# Sequence edits to a helical minibinder against a Paenibacillus CBS domain protein

The surface this binder covers is mostly helical, with aliphatic and aromatic side chains interspersed with charged and polar ones. It belongs to a CBS domain-containing protein from Paenibacillus, and the 76-residue minibinder meets it through helices 1 and 3. None of these binders has been made or assayed, so all structures and binding effects here are computed.

Target: MDRREQELAMLASDIMVRRVIKVKETDTVETAIERFAAYRVSALPVVNERNEISGLISQRDVMQYIRNFDIKFWIFQTYMPLPVYIDEEAIGSKWQRLAGRNVMEIAARDVTTVPVDSNIEEVATLFCNRRVQKVIVERNGVLAGMISRGDIIRYLAECASAAH

Starting binder: SLTEEEQERRDQTGIDPIASQLNYFKAKAIKDKAEKIAALEKVRDDAKDFARDMPAGEELYLNVAQYVQNAIDKVQ

Here is the predicted structure of the unmutated complex.
């Protein structure tokens, strides 16, 4: 097998990010929000107690969930100069109820995954799907890693440089 | 990709005020006065960092920081 054929035989496990920020099925929306803010990730895999993939939550899923309940306290306070009484206890109680709900209420269940031994070309083909920003890598349903479009592009650029 | 990076940046600017609001109301619910003040100070300081890091949101986050400072003053 020549060098180019060997490089094209590289696997998902060879390029995946292994340390994945995630949430458990039993976690709340609050936990998801905190991890998005703290780790600045765009998506959170949801896993069960055996680390098997149950779903995926994006930042947009959270924002869409919150938008349905119209609780934009900070925006209202910054753009409404009128001396309007704001019942913080009522708003805070609403936030507690919303944030305390289970992540599975907003998680996508149809998750795009590949096995750890998938060829990189197969992974790149999945990214041609306009709805796929991240691909979860699994071994027998267990979360093993994650691949972004940037990971694929960087890997291909490194292979092109090495070929010279 | 440029589109992916733009989308992630846009999503992050939406999540930050949500997280800030959540953290504010969590801090307000703390019963111990010293712990409440420390938690509110973190919300205020995070808002100042957001204002510095995100010019488009500067006015919003400086107003958030001041609003939280007023809450700190009332606890003291």
């Amino acid at each position: 097998m020549d060098r180019r054929e060997q490089e094209l035989a590289m696997l998902a496990s060879d390029i995946m990010v292994r340390r994945v920020i995630k949430v458990k099925e039993t976690d709340t929306v609050e936990t998801a929000i905190e991890r998005f803010a703290a780790y600045r990730v765009s998506a959170l895999p949801v896993v069960n107690e055996r680390n098997e993939i149950s779903g995926l939550i994006s930042q947009r899923d959270v924002m869409q969930y919150i938008r349905n309940f119209d609780i934009k306290f900070w925006i209202f306070q910054t753009y409404m100069p009128l001396p309007v009484y704001i019942d913080e206890e009522a708003i805070g109680s609403k936030w507690q109820r919303l944030a305390g709900r289970n992540v599975m209420e907003i998680a996508a269940r149809d998750v795009t995954t590949v096995p750890v031994d998938s060829n990189i070309e197969e992974v790149a083909t999945l990214f041609c799907n306009r709805r796929v920003q991240k691909v979860i890598v699994e071994r027998n349903g267990v979360l093993a890693g994650m691949i972004s479009r940037g990971d694929i592009i960087r890997y291909l650029a490194e292979c092109a440089s090495a070929a010279h | 990709s440029l589109t992916e990076e733009e989308q992630e940046r846009r999503d992050q600017t939406g999540i930050d005020p949500i997280a800030s609001q959540l953290n504010y109301f969590k801090a307000k619910a703390i019963k111990d006065k010293a712990e409440k003040i420390a938690a509110l100070e973190k919300v205020r300081d995070d808002a100042k960092d957001f204002a510095r890091d995100m010019p488009a949101g500067e006015e919003l986050y400086l107003n958030v920081a001041q609003y939280v400072q007023n809450a700190i003053d009332k606890v003291q």

Each mutant is built on and compared with the parent, meaning the best design so far. Edited residues always belong to the binder.

## 1. Y67G

Y67, on helix 3, rests against target F73 and W74 and hydrogen-bonds to target E88. The prediction for Y67G is a much looser binder than the parent.

No reliable bound arrangement emerges. Glycine removes both ring and hydroxyl and tends to destabilize helices, so the interface and the fold may both suffer.

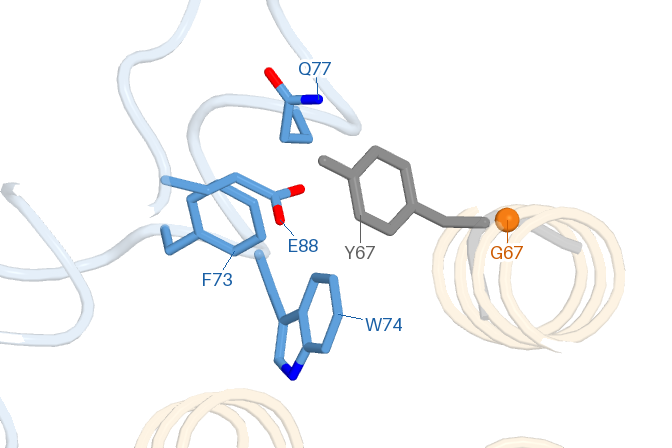
Y67G overlaid on the parent's pose near target F73, W74, Q77 and E88, with the old side chain gray, the new residue orange and the target blue. Only one of the repeated predictions is pictured each time, with dashes for its possible hydrogen bonds; the text goes by what most predictions agree on, which may be fewer bonds.

## 2. S20L

S20, on helix 1, hydrogen-bonds to target W74. In this binder, S20L is predicted to reduce binding.

The mutant has no dependable pose. Leucine cannot make that bond and may be too bulky here.

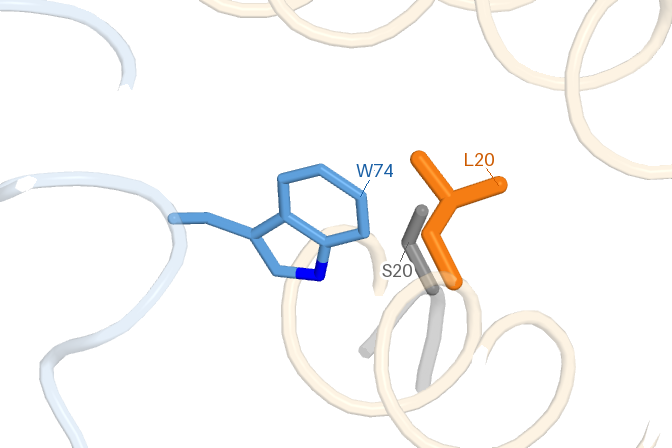
S20L beside target W74.

## 3. Q21K and K48L

Q21, on helix 1, hydrogen-bonds to the backbone of target F73 and W74 and lies against both residues and W95. K48, on helix 2, has no stable contact. Consider this pair, which is expected to worsen binding greatly.

The binder's placement becomes uncertain. Burying lysine's charge among aromatic rings is a plausible cause, though K48L may contribute.

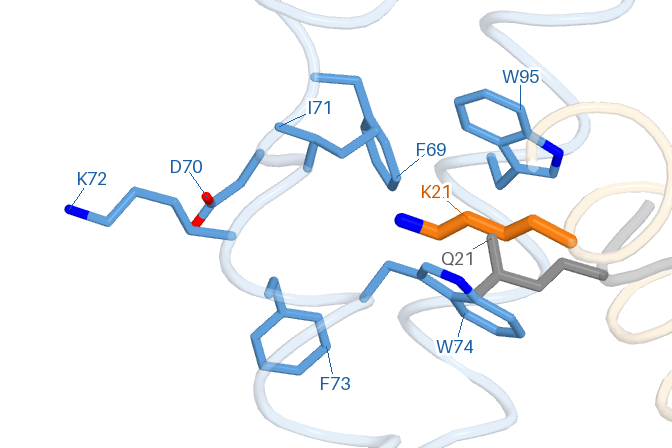
Q21K among target residues including F73, W74 and W95.

## 4. M54L and L60F

M54 sits in a loop with no lasting target contact, while L60, on helix 3, leans on target W74 and T78. The complex with this mutant is predicted to be much tighter than the parent's.

F60 keeps those neighbors and reaches target Y79, and binder I15 picks up target A37. L54 remains off the interface. A larger ring probably suits this aromatic patch, although neither edit is tried alone. Both are carried forward in the new parent.

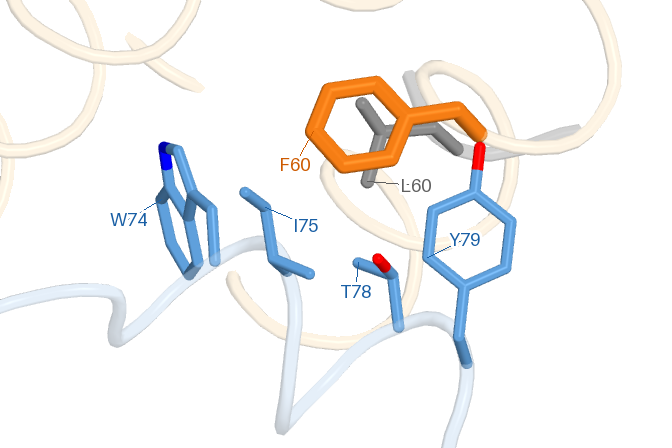
L60F with target W74, I75, T78 and Y79.

## 5. Y24N and F50D

Y24, on helix 1, lies against target F73, W74 and E88 and hydrogen-bonds to E88. F50, on helix 2, only grazes target R40. These edits are expected to weaken the complex greatly.

No convincing pose remains. Asparagine probably cannot cover the same surface, and aspartate at 50 could disrupt the binder's own packing.

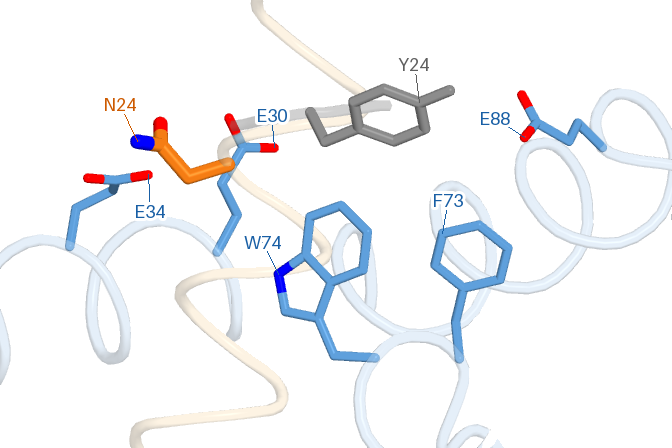
Y24N overlaid on the parent's pose, with target F73, W74 and E88 among the residues drawn.

## 6. P17Y and K26R

On helix 1, P17 brushes target W74 and K26 forms a salt bridge with target E30. The prediction is a binder roughly on par with the parent.

The pose shifts. Y17 hydrogen-bonds to target Q77 and R26 pairs with target E30 and E34, but binder S20 and Q21 lose contacts with W74. Gains and losses may cancel, and the parent stays.

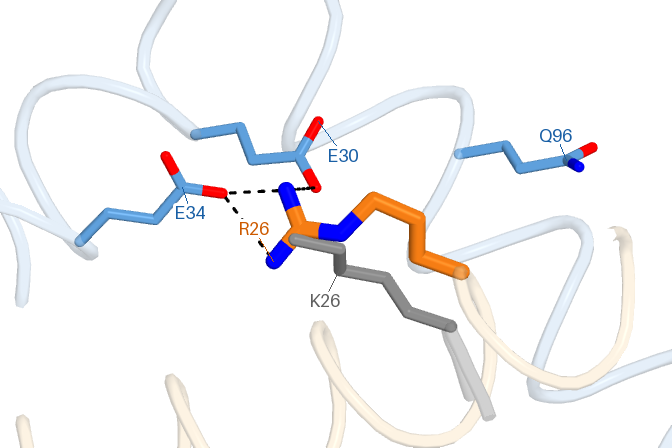
K26R with target E30, E34 and Q96.

## 7. E8Q and Q12T

Early in helix 1, E8 touches target S42, while Q12 lies against target R40 and makes side-chain and backbone hydrogen bonds with target Q59. In this binder, the pair is predicted to reduce binding.

Q8 still meets S42, but T12 loses its hold as the binder moves, and binder Q7 and D11 lose contacts too. Threonine is probably too short to replace glutamine, though the edits are not separated.

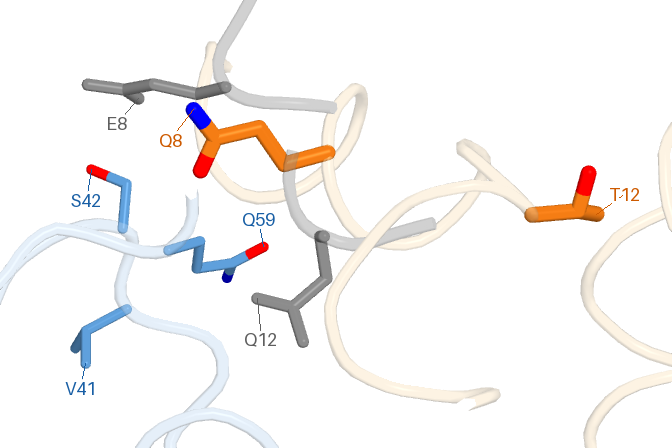
E8Q and Q12T near target V41, S42 and Q59, with the old binder overlaid on the new pose.

## 8. D16P and L22F

On helix 1, D16 forms a salt bridge with target R40, and L22 nestles against target E30, I33 and W95. Consider these edits, which are expected to worsen binding sharply.

P16 has no steady partner, and F22 trades I33 for target A99. Proline removes the charge and a backbone NH that a helix normally uses, making it the likelier culprit, but the larger F22 may also fit poorly.

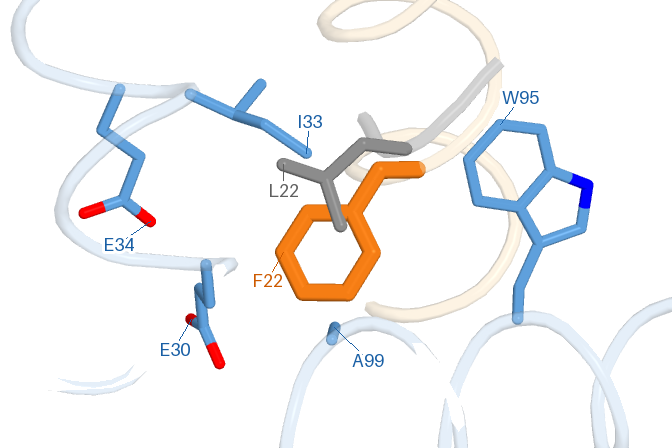
L22F with target E30, I33, E34, W95 and A99.

## 9. A29K

A29, on helix 1, makes no regular contact with the target. The A29K complex is predicted to be less tight than the parent's.

K29 reaches target Q96, while binder I15 swaps A37 for I33, S20 loses its bond to W74 and Y24 leaves F73. The new peripheral contact apparently does not offset these rearrangements.

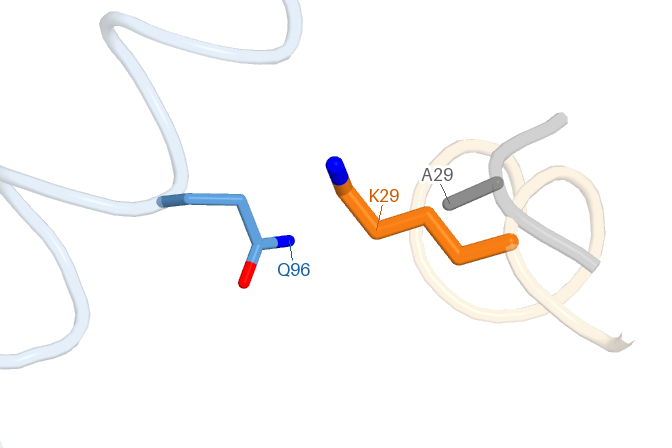
A29K beside target Q96.

## 10. A19M and S20A

On helix 1, A19 just reaches target I33 and A37, and S20 touches and hydrogen-bonds to target W74. The pair is expected to weaken the complex.

M19 lies against target I33, E34 and A37, but A20 only skims F76, and binder Q21 and Y24 leave F73. As with S20L, losing the hydroxyl may matter on this parent, or methionine may crowd the interface.

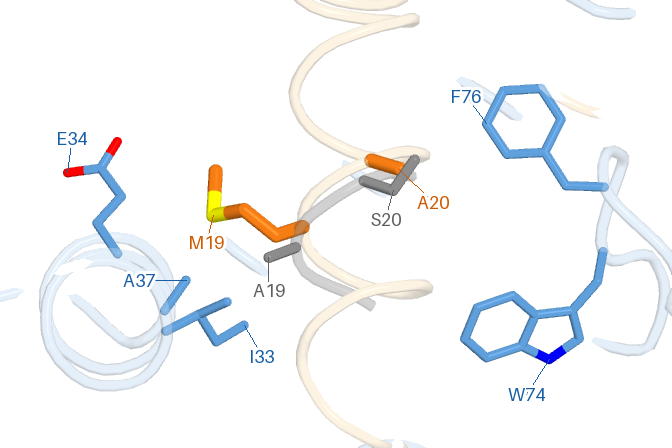
A19M and S20A with target I33, E34, A37, W74 and F76.

## 11. F60E and V68T

On helix 3, F60 sits against target W74, T78 and Y79, and V68 grazes W74. The prediction is a far looser binder than the parent.

In a shifted pose, E60 keeps T78 and Y79 but loses W74, and T68 has no steady contact. A carboxylate is probably a poor match for this aromatic patch, consistent with mutant 4, though V68T also removes nonpolar surface.

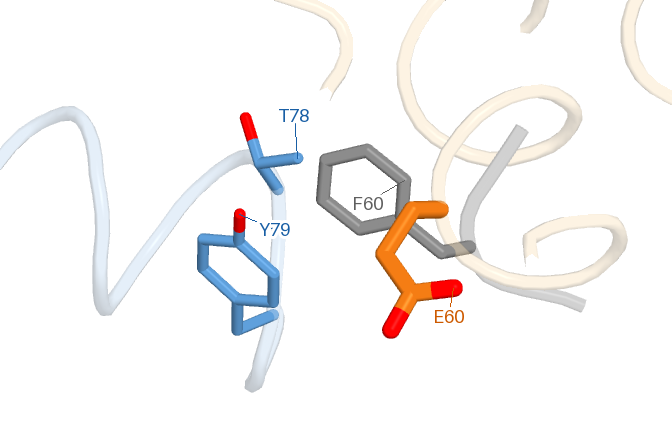
F60E near target T78 and Y79, with the old binder overlaid on the new pose.

## 12. Q7V and D11L

Early in helix 1, Q7 touches target R60, while D11 forms a salt bridge with R60 and contacts target Q59 and M63. In this binder, the pair is predicted to reduce binding greatly.

The pose changes, neither new residue holds the target, and binder Q12 comes away from R40. Nonpolar side chains cannot balance R60's charge, which may release this end of the helix.

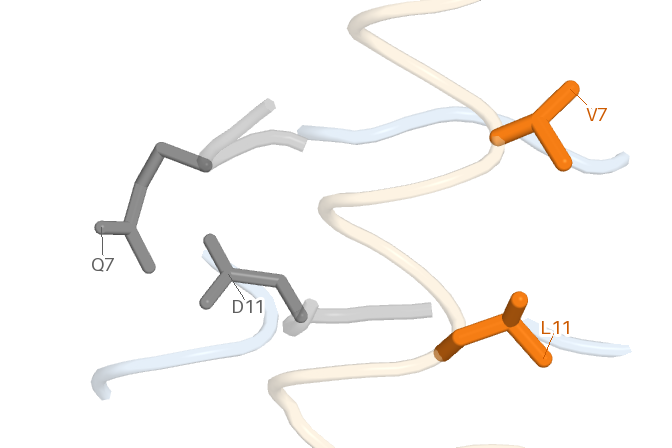
Q7V and D11L, with the old binder overlaid on the new pose and no target residue close enough to draw.

## 13. P17F

P17, on helix 1, makes only glancing contact with target W74. Consider P17F, which is expected to improve binding.

F17 settles against target I75. Binder Q21 now hydrogen-bonds to Y79 and Q12 to the backbone of F36, while S20's bond to W74 disappears, so that bond seems dispensable here.

The gain may come from nonpolar packing on I75. Removing proline could also help, but P17Y does that too with no net gain, albeit alongside K26R and facing Q77 instead. P17F is carried forward in the new parent.

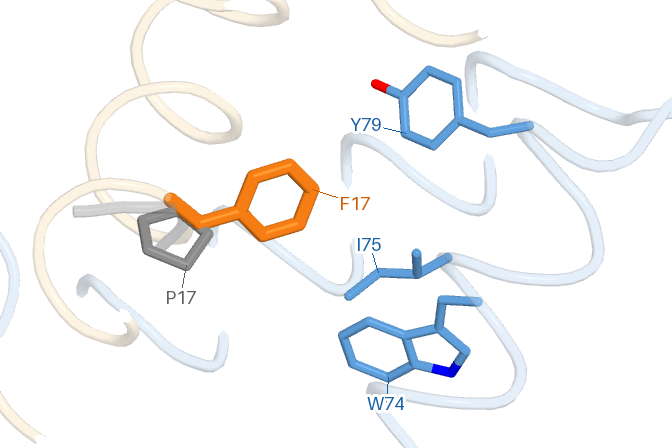
P17F with target W74, I75 and Y79.

## 14. D11L and D16N

On helix 1, D11 touches target Q59 and pairs with target R60, while D16 pairs with target R40. This mutant's complex is predicted to be less tight than the parent's.

L11 still touches R60, N16 only brushes A37, and binder F17 moves from I75 to F76. Both salt bridges are gone. Together with mutants 8 and 12, this suggests the arginines prefer acidic partners, though neither aspartate is ever changed alone.

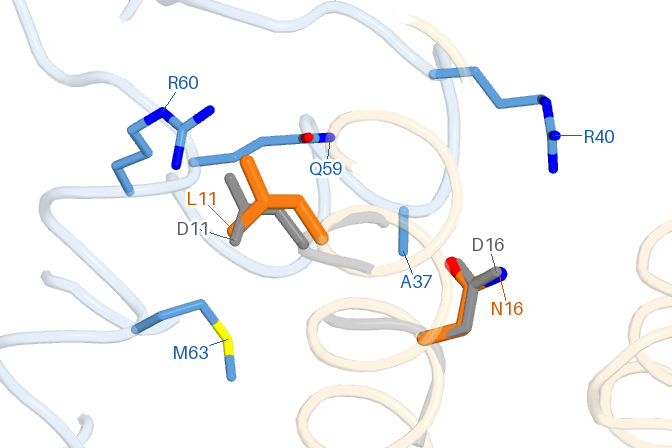
D11L and D16N with target A37, R40, Q59, R60 and M63.

## 15. E8S and I15M

On helix 1, E8 lightly touches target S42 and Q59, and I15 tucks among target F36, A37, Q59, V62 and M63. These edits are expected to weaken the complex.

S8 skims Q59, M15 exchanges A37 for I33, and binder Q12 loses its backbone hydrogen bond with Q59. Flexible methionine may fit less well than branched isoleucine, but the contacts do not settle which edit is responsible.

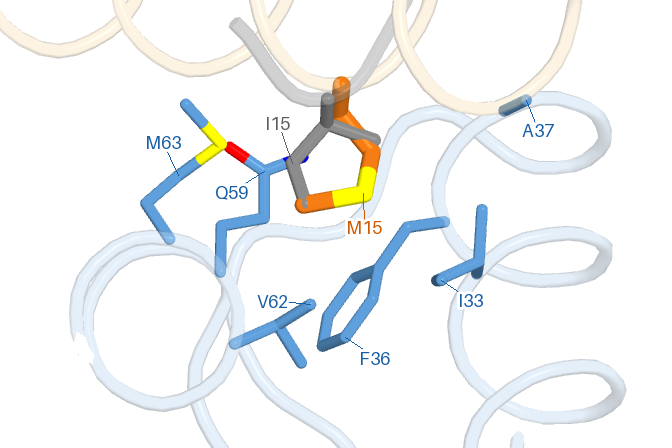
I15M among target I33, F36, A37, Q59, V62 and M63.

## 16. A29K

In the parent that now carries F17, A29 on helix 1 still has no steady target contact. The prediction for A29K is a binder about level with the parent.

K29 hydrogen-bonds to target Q96, perhaps worth little at the interface edge. The penalty in mutant 9 thus seems to depend on the background. The edit is not kept.

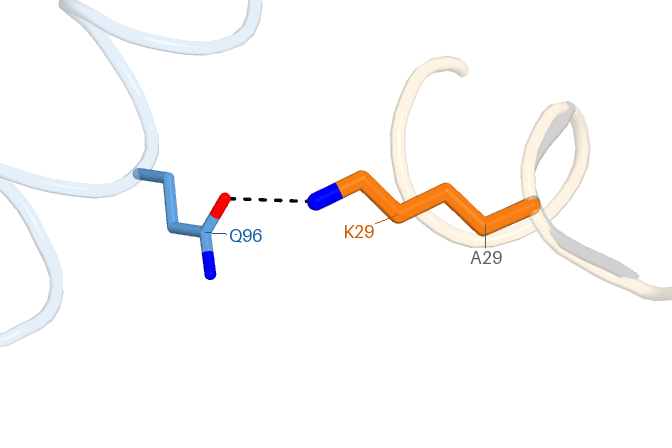
A29K next to target Q96.

## What this target wants from a binder

The best design is mutant 13, carrying P17F, M54L and L60F. It has a confidently modelled interface and is predicted to bind far better than the start.

Final binder: SLTEEEQERRDQTGIDFIASQLNYFKAKAIKDKAEKIAALEKVRDDAKDFARDLPAGEEFYLNVAQYVQNAIDKVQ

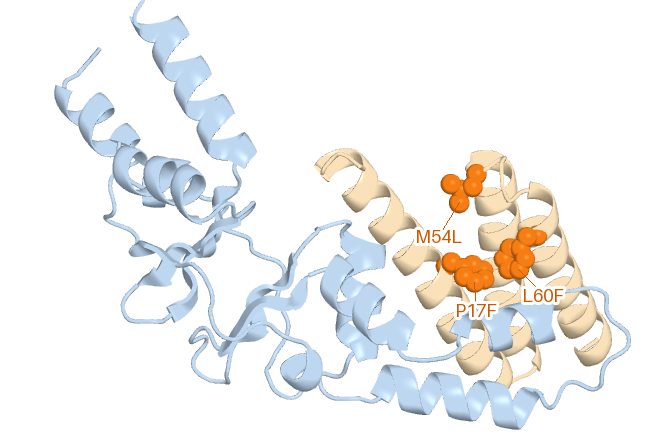
The whole final complex, with the target pale blue, the binder pale orange and side chains that differ from the start as orange spheres.

The predictions favor aromatic side chains on the binder: F17 and F60 against target I75, F60 and Y67 against target Y79, and Y24 and Y67 hydrogen-bonding to target E88. Only positions 17 and 67 are supported by single edits. Binder I15, I18, L22 and F25 cover the nonpolar surface that includes target I33, F36, V62, I66, I91 and W95, although I18 and F25 are never varied.

Around that packing, they favor keeping polar partners: binder D11 for target R60, D16 for R40, Q12 for Q59 and a neutral Q21 for Y79. Basic residues at binder positions 26 and 28 complement target E30, E34 and E88.

The predictions argue against shrinking the tyrosines, putting charge at 21 or 60, neutralizing the aspartates, placing proline at 16 or leucine at 20, and counting on an extra peripheral contact such as K29 to improve binding.